Side-chain changes in a minibinder for a Saponaria officinalis jacalin-type lectin domain

An exposed β-strand offers backbone hydrogen bonds to a partner, but that partner must also accommodate the charged, aromatic and small nonpolar side chains projecting from both faces. A 74-residue minibinder faced this problem on the jacalin-type lectin domain-containing protein of Saponaria officinalis. All structures and outcomes described here were computed, and no affinity was measured.

Target sequence: METTAQSTPRAQYIERYGPYGRQTKPTFDIILETTDRIKKVNLRTGSVVDGIGFDIIDQLGNNKTIWFGSNSGQQESVQIDTQAGEYITQISGLEGEFKGDNYERNVAQIWIHTNVSPVGYGPYGLARDCRDLKSFESPSGPIVGLFGASGNYLQSIGVSVRKDTA

Starting binder sequence: LSSEEAPDNRVGERILIVDNAAGERYYVNIDRLAIGVYEAVIRDADGVEVGREVFESTLAELADRAFEVALKYV

Co-folded model of the target and the binder:
């Protein structure tokens, strides 16, 4: 009977993009295991994006939910068909100085892109009552993590993208 | 330095996640110090620094070179 297991060392190369929005110390930073899959993106929106969350399923079929921001605003959701091999590849949208947050920068509008829907799901958030709106678009690739800052609103969001090694 | 290498100021952070032969996970932050010159800072799963090394690389080879460096410490 073997008493130990041995494997070859492995590496994943990740490039982080963003955060898009307010440039403050991150309040969240998650890296998914390679066997974890996001099956649903949950949003609360109004004039801007109030909050974003994720339903995640692991390789054993266990579900977990994570949430950043507040629960004010309209409920919206994006179903990701993980059984068909759909996964999130990119985020895009607008960020700007929101009147409702003393003109501090927030994520004002977001699109969720997948390999199945490269044009993306959205828009979520109206980008209303904002000054100095700036667009953002993360480089495409498998999103394996998310980071940013949240409070009463989604202040910033960035992505960790797995890149193939040469 | 490679003639095809160019700065890419849009990249915020470069990270290598390394699982060693025993399945232990380490995190490597890769910082560009200058064109063709990078620093790897290797931390264990608890965030404790276990190694640090400056190395030369092109962008195309960066992930492989950083992995070679990290293997010295994990």
């Amino acid at each position: 009977m073997e008493t130990t297991a041995q494997s070859t060392p492995r590496a994943q190369y990740i490039e982080r993009y963003g955060p898009y929005g307010r440039q403050t110390k991150p309040t969240f930073d998650i890296i998914l295991e390679t066997t974890d899959r996001i099956k649903k993106v949950n949003l609360r929106t109004g004039s801007v994006v109030d909050g974003i969350g994720f339903d995640i399923i692991d390789q054993l079929g266990n579900n977990k939910t994570i949430w950043f921001g507040s629960n004010s605003g309209q409920q919206e959701s994006v179903q990701i068909d993980t059984q068909a091999g759909e996964y999130i590849t990119q985020i895009s949208g607008l960020e700007g100085e929101f009147k409702g947050d003393n003109y501090e920068r927030n994520v004002a509008q977001i699109w969720i892109h997948t390999n199945v829907s490269p044009v993306g799901y959205g828009p979520y958030g109206l980008a209303r009552d904002c000054r100095d709106l700036k667009s953002f678009e993360s480089p495409s690739g498998p999103i394996v993590g998310l980071f940013g800052a949240s409070g009463n609103y989604l202040q910033s969001i960035g992505v960790s993208v797995r890149k193939d090694t040469a | 330095l490679s003639s095809e290498e160019a700065p890419d100021n849009r990249v915020g952070e470069r990270i290598l996640i390394v699982d060693n032969a025993a399945g232990e996970r380490y995190y490597v932050n890769i910082d560009r110090l200058a064109i063709g010159v990078y620093e790897a800072v290797i931390r264990d799963a608890d965030g404790v620094e276990v190694g640090r090394e400056v190395f030369e690389s092109t962008l195309a080879e960066l992930a492989d070179r950083a992995f070679e460096v990290a293997l010295k410490y994990v």

In the starting model, the binder's first strand, from Gly12 to Asp19, paired antiparallel with the target strand spanning Arg10 to Arg16. The binder's helix lay alongside, with Ala63 against target Tyr13 and Thr165, and Phe67 and Leu71 against target Pro9. Each trial introduced one mutation into the parent sequence, meaning the best design up to that point.

In trial 1, the G12I variant was expected to surpass the parent sequence in binding the target. Gly12, in the first strand, had offered only backbone hydrogen bonding to target Arg16. Isoleucine kept this and added packing against target Arg16 and Phe147. A branched, strand-favoring side chain probably filled space that glycine had left empty. G12I was carried forward.

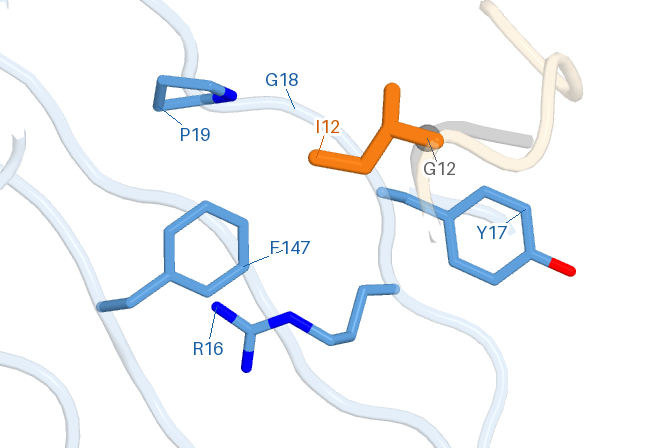
G12I is shown with the old residue in gray, the new side chain in orange, and target Arg16, Tyr17, Gly18, Pro19 and Phe147 in blue. Each close-up shows one of several predicted models, with close polar atoms joined by dashes; the text counts only contacts that most of the models share.

In trial 2, F67N pushed predicted binding downward. From the helix, Phe67 had covered target Pro9, Arg10 and Ala11, whereas asparagine only grazed Ala11. Binder Ala21 also lost contact with Pro9. A short polar amide was presumably a poor cover for this largely nonpolar patch, and Phe67 was retained.

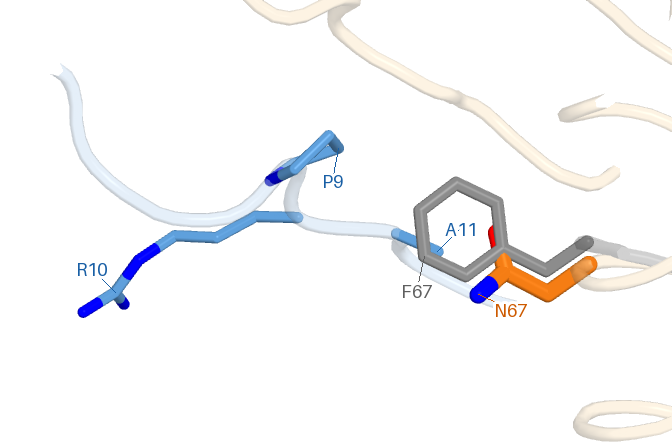
F67N is shown with target Pro9, Arg10 and Ala11.

Modelled binding strength for the R14Y variant in trial 3 was far lower than for the parent sequence. Arg14, in the first strand, had packed against and hydrogen-bonded to target Tyr13 while forming a salt bridge with target Glu15. Tyrosine touched both residues but made neither polar interaction, suggesting that packing alone could not replace the charged guanidinium group. Arg14 stayed.

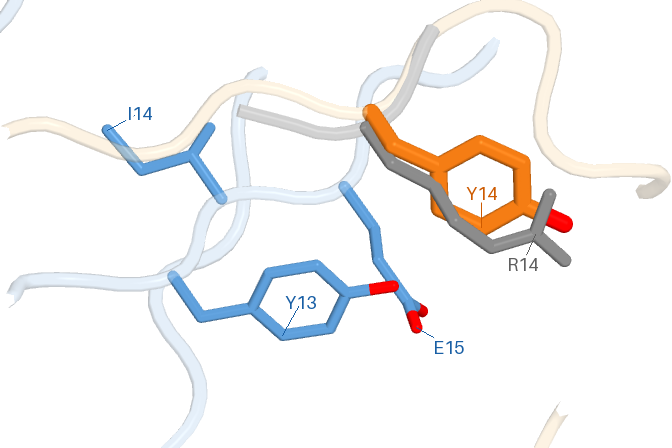
R14Y is shown with target Tyr13, Ile14 and Glu15.

Given D19E, the variant in trial 4 was expected to bind about as well as the parent sequence. Both acids paired with the backbone of target Arg10, and the longer glutamate also formed a salt bridge with its side chain. Aspartate had made that bridge in the starting model, so it may have been a loose interaction of little net value. The mutation was not kept.

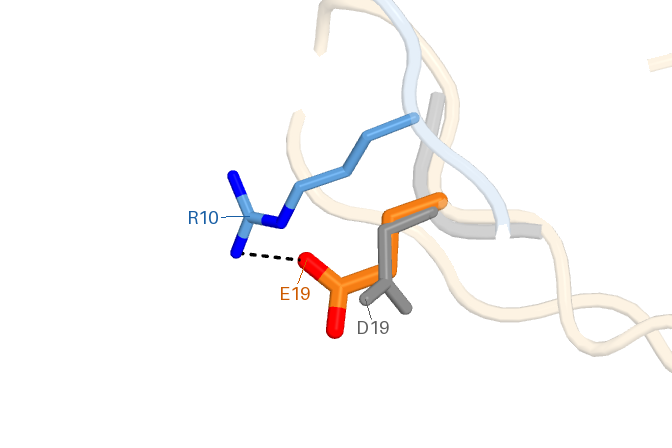
D19E is shown with target Arg10.

In trial 5, I15E lowered computed binding. Ile15, in the middle of the first strand, had hydrogen-bonded to the backbone of target Ile14 and rested on target Arg16. Glutamate gained a salt bridge with Arg16, but the binder sat differently, and this residue's backbone partner switched from Ile14 to Arg16. The new charge pair apparently did not compensate for disturbing the strand pairing, and Ile15 was retained.

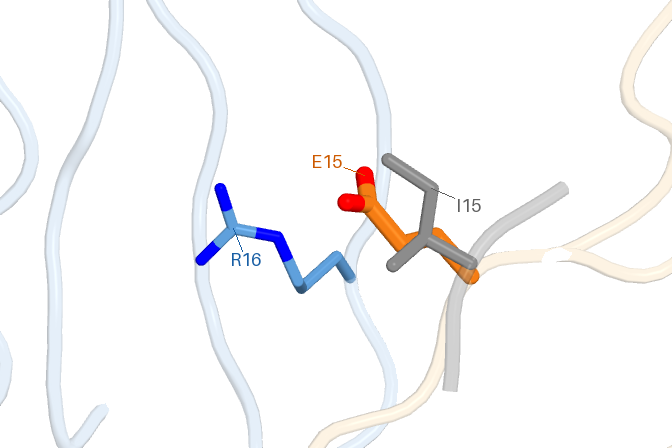
I15E is shown with target Arg16, with the old binder laid onto the new pose.

Predicted binding strength for the F67M variant in trial 6 was roughly level with the parent sequence. Methionine still reached target Pro9 and Ala11, although not Arg10, while binder Leu16 lost contact with Ala11 and binder Ala21 with Pro9. Taken with F67N, this suggested that the helix position needed nonpolar bulk more than an aromatic ring. Phe67 stayed.

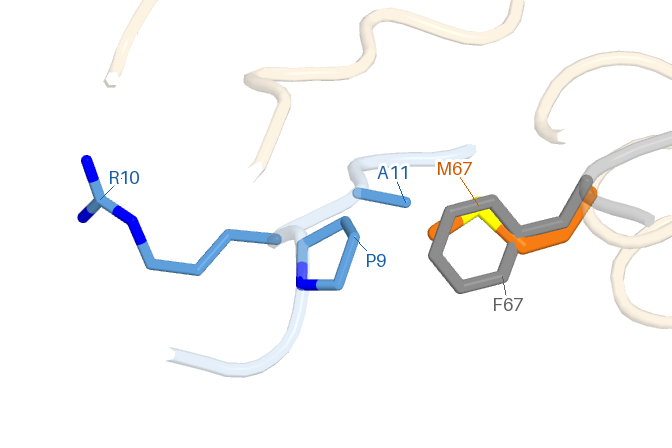
F67M is shown with target Pro9, Arg10 and Ala11.

With A63P, the variant in trial 7 was expected to bind more strongly than the parent sequence. Alanine and proline both lay against target Tyr13, so the contacts did not explain the gain. Proline often disrupts helices, but here its ring may have restrained the backbone usefully or fitted the tyrosine more closely. A63P was carried forward alongside G12I.

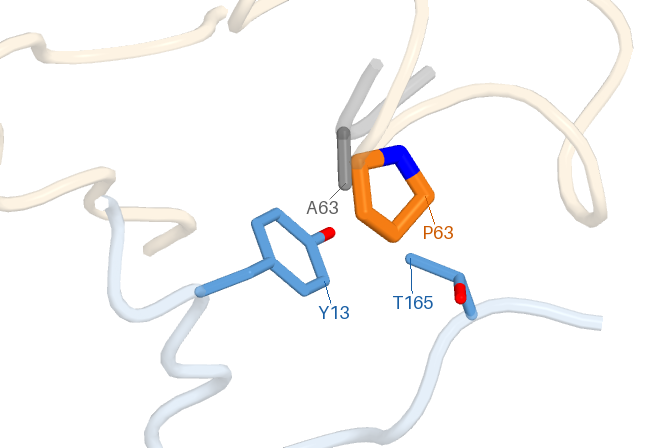
A63P is shown with target Tyr13 and Thr165.

In trial 8, N20I moved modelled binding downward. Asn20, at the end of the first strand, had only brushed target Pro9. Isoleucine packed against that proline, and binder Asp64 gained a hydrogen bond to the backbone of target Ala166. These added contacts left the decline unexplained, although asparagine may have better suited the backbone shape entering the next loop. Asn20 was retained.

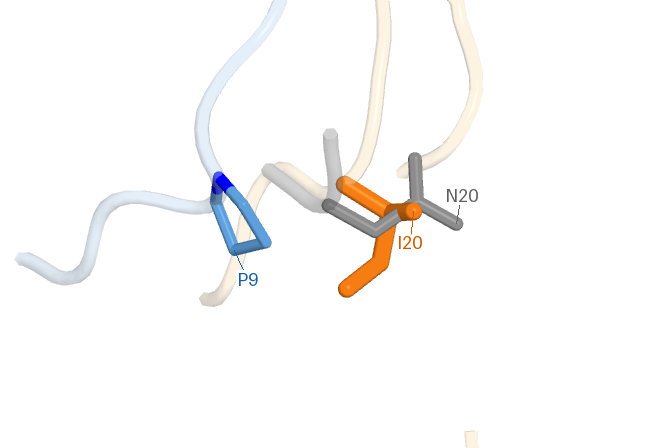
N20I is shown with target Pro9.

Computed binding strength for the D64L variant in trial 9 was close to that of the parent sequence. Asp64, on the helix, had made marginal contact with target Thr165, whereas leucine leaned on target Ala166. Packing against the very end of the target chain, which is likely to be mobile, may have been worth little. The mutation was set aside.

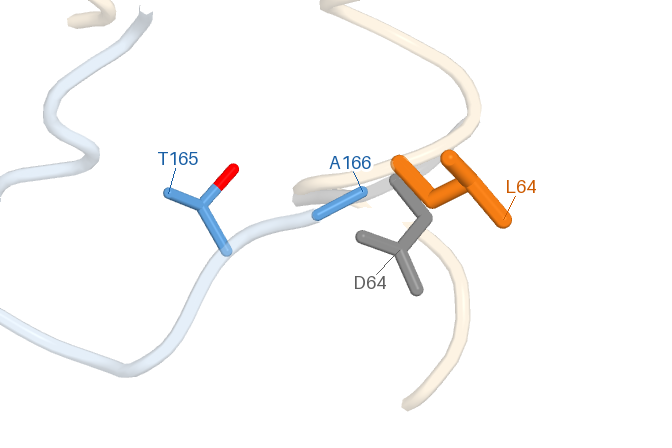
D64L is shown with target Thr165 and Ala166.

Given N9W, the variant in trial 10 was expected to roughly equal the parent sequence in binding. Asn9, in the loop before the first strand, had touched target Pro139, but tryptophan found no consistent partner. Elsewhere, binder Asp64 gained packing and a hydrogen bond with target Ala166. The loop contact was probably either minor or offset by these gains. Asn9 stayed.

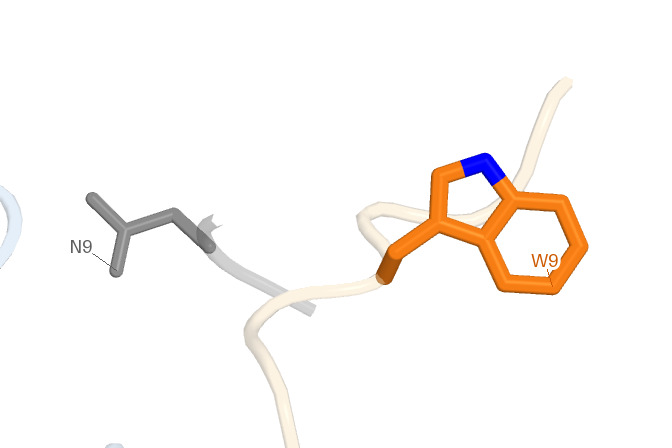
N9W is shown with the old binder laid onto the new pose and no target residue near enough to be drawn.

In trial 11, L16K drove predicted binding sharply downward. Leu16, in the first strand, had nestled against target Ala11 and Tyr13. The lysine variant could not be placed reliably on the target, so its contacts were unknown. The cost of burying a charge in a nonpolar part of the interface was a plausible cause, and the mutation was discarded.

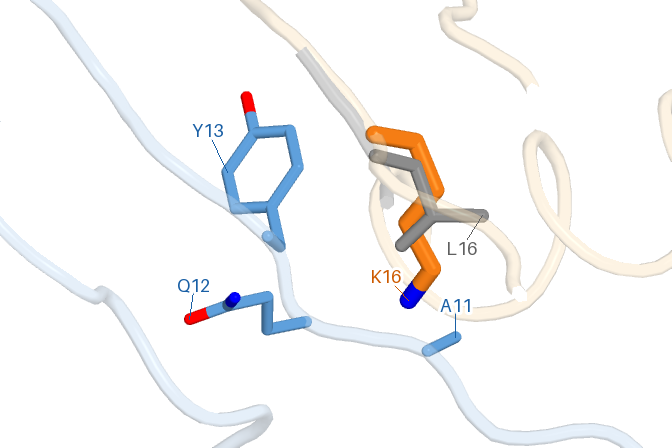
L16K is shown with target Ala11, Gln12 and Tyr13.

Modelled binding strength for the A21W variant in trial 12 was about level with the parent sequence. Ala21, in the loop after the first strand, already touched target Pro9, and tryptophan found no further partner, although binder Asp19 regained its salt bridge with target Arg10. Much of the indole presumably remained in solvent. Ala21 was retained.

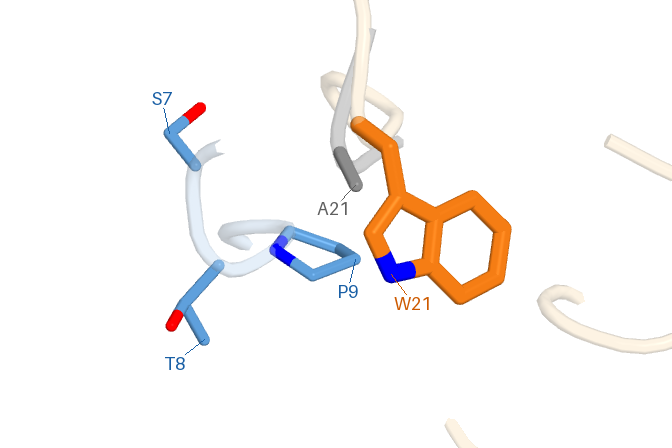
A21W is shown with target Ser7, Thr8 and Pro9.

With L16I, the variant in trial 13 was expected to fall short of the parent sequence in binding. Isoleucine kept leucine's contact with target Tyr13 but lost target Ala11, and binder Phe67 no longer reached target Arg10. New contacts between binder Asp64 and target Ala166 did not make up the difference. Because the two side chains are nonpolar isomers, the result pointed to a requirement for shape. Leu16 stayed.

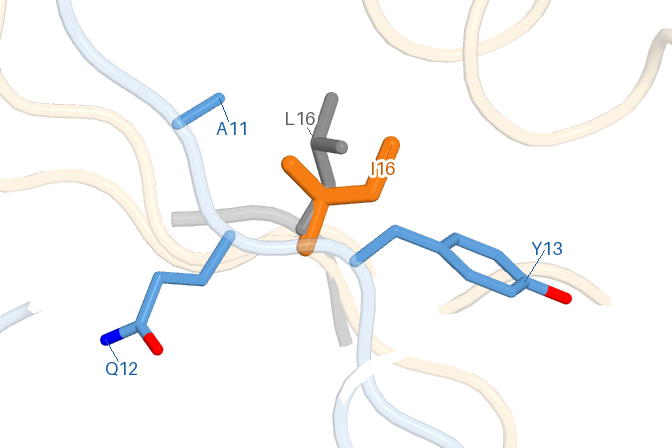
L16I is shown with target Ala11, Gln12 and Tyr13.

In trial 14, A21F left computed binding essentially where it was. Phenylalanine preserved the packing against target Pro9, and the residue added a backbone hydrogen bond to target Ser7. As with tryptophan, this loop position seemed to have room for a ring without benefiting from it. The mutation was not kept.

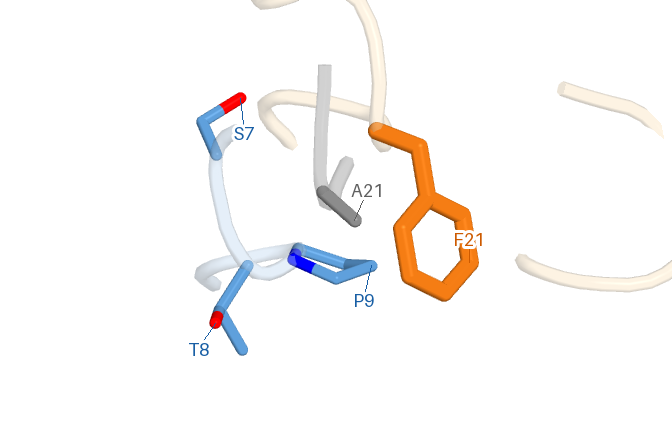
A21F is shown with target Ser7, Thr8 and Pro9.

Predicted binding strength for the N20E variant in trial 15 was far lower than for the parent sequence. No dependable arrangement of the complex emerged, and the slight contact between Asn20 and target Pro9 could not account for so large a loss. Since both a nonpolar and an acidic replacement had fared worse, asparagine may have supported the binder's own conformation where strand meets loop. It was again retained.

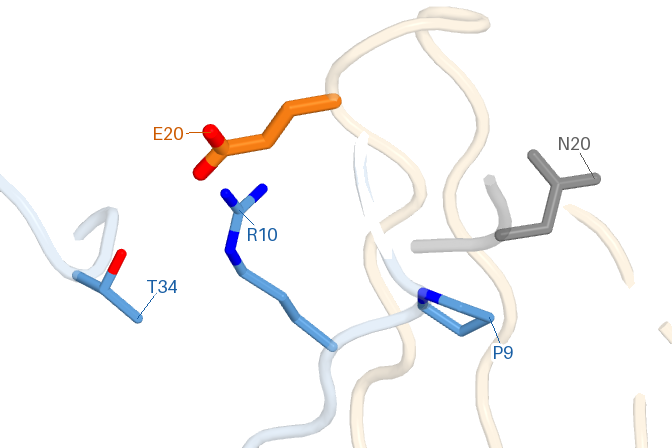
N20E is shown with target Pro9, Arg10 and Thr34, with the variant laid onto the earlier design's pose.

Given I12M, the variant in trial 16 was expected to bind less strongly than the parent sequence. In that parent, Ile12 lay against target Arg16, Gly18 and Phe147. Methionine preserved the backbone pairing and packing with Arg16 but lost the other two partners. Its flexible, unbranched chain probably filled the site less well, and Ile12 stayed.

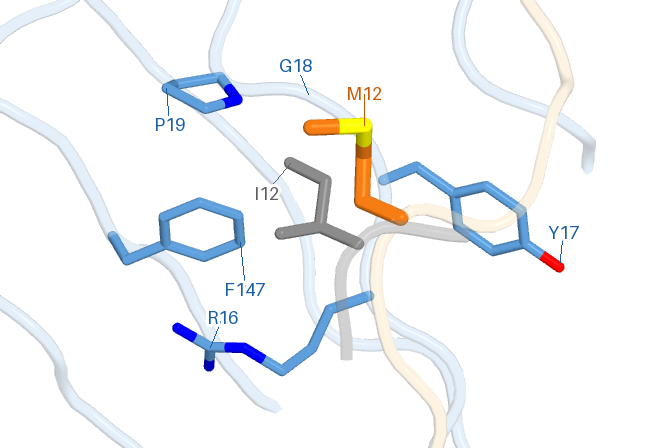
I12M is shown with target Arg16, Tyr17, Gly18, Pro19 and Phe147.

In trial 17, V11P made no appreciable difference to modelled binding. At this loop position just before the first strand, proline touched target Glu15 and Tyr17 as valine had, while binder Asp19 gained a backbone hydrogen bond to target Gln6. Either compact nonpolar residue appeared to serve, and Val11 was retained.

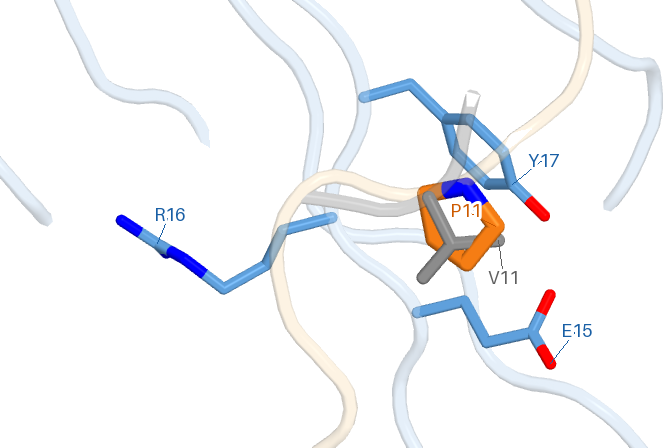
V11P is shown with target Glu15, Arg16 and Tyr17.

The best design overall was G12I+A63P. Its interface was modelled with confidence, and its predicted binding was far stronger than that of the starting design.

Final binder sequence: LSSEEAPDNRVIERILIVDNAAGERYYVNIDRLAIGVYEAVIRDADGVEVGREVFESTLAELPDRAFEVALKYV

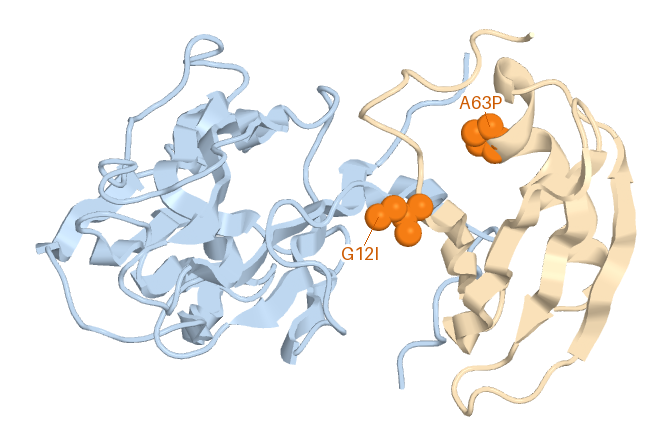
The whole final complex is shown with the target in pale blue, the binder in pale orange, and the side chains that differ from the start, from G12I+A63P, as orange spheres.

The predictions favored a binder strand paired along target Arg10 to Arg16, with closely matched side chains. Binder position 12 did best with branched isoleucine reaching target Gly18 and Phe147, and position 14 with arginine engaging target Tyr13 and Glu15. Isoleucine at position 15 maintained the pairing with target Ile14, and leucine at position 16 fitted target Ala11 and Tyr13. On the helix, the predictions favored proline at position 63 against target Tyr13 and a large nonpolar residue, phenylalanine or methionine, at position 67 over target Pro9 and Ala11. Asparagine was preferred at binder position 20 despite its minimal contact. Salt bridges from binder Glu13 to target Arg16 and from binder Arg25 to target Glu33 were present in the starting and final models but were not tested.

The models disfavored new charges at binder positions 15, 16 and 20, tyrosine at 14, isoleucine at 20 and a small polar residue at 67. Even the conservative changes to methionine at 12 and isoleucine at 16 lowered predicted binding. The substitutions tried at the peripheral positions 9, 11, 19, 21 and 64 were tolerated without benefit, so the predictions favored precise fit along the paired strand and adjoining helix over extra bulk at the rim.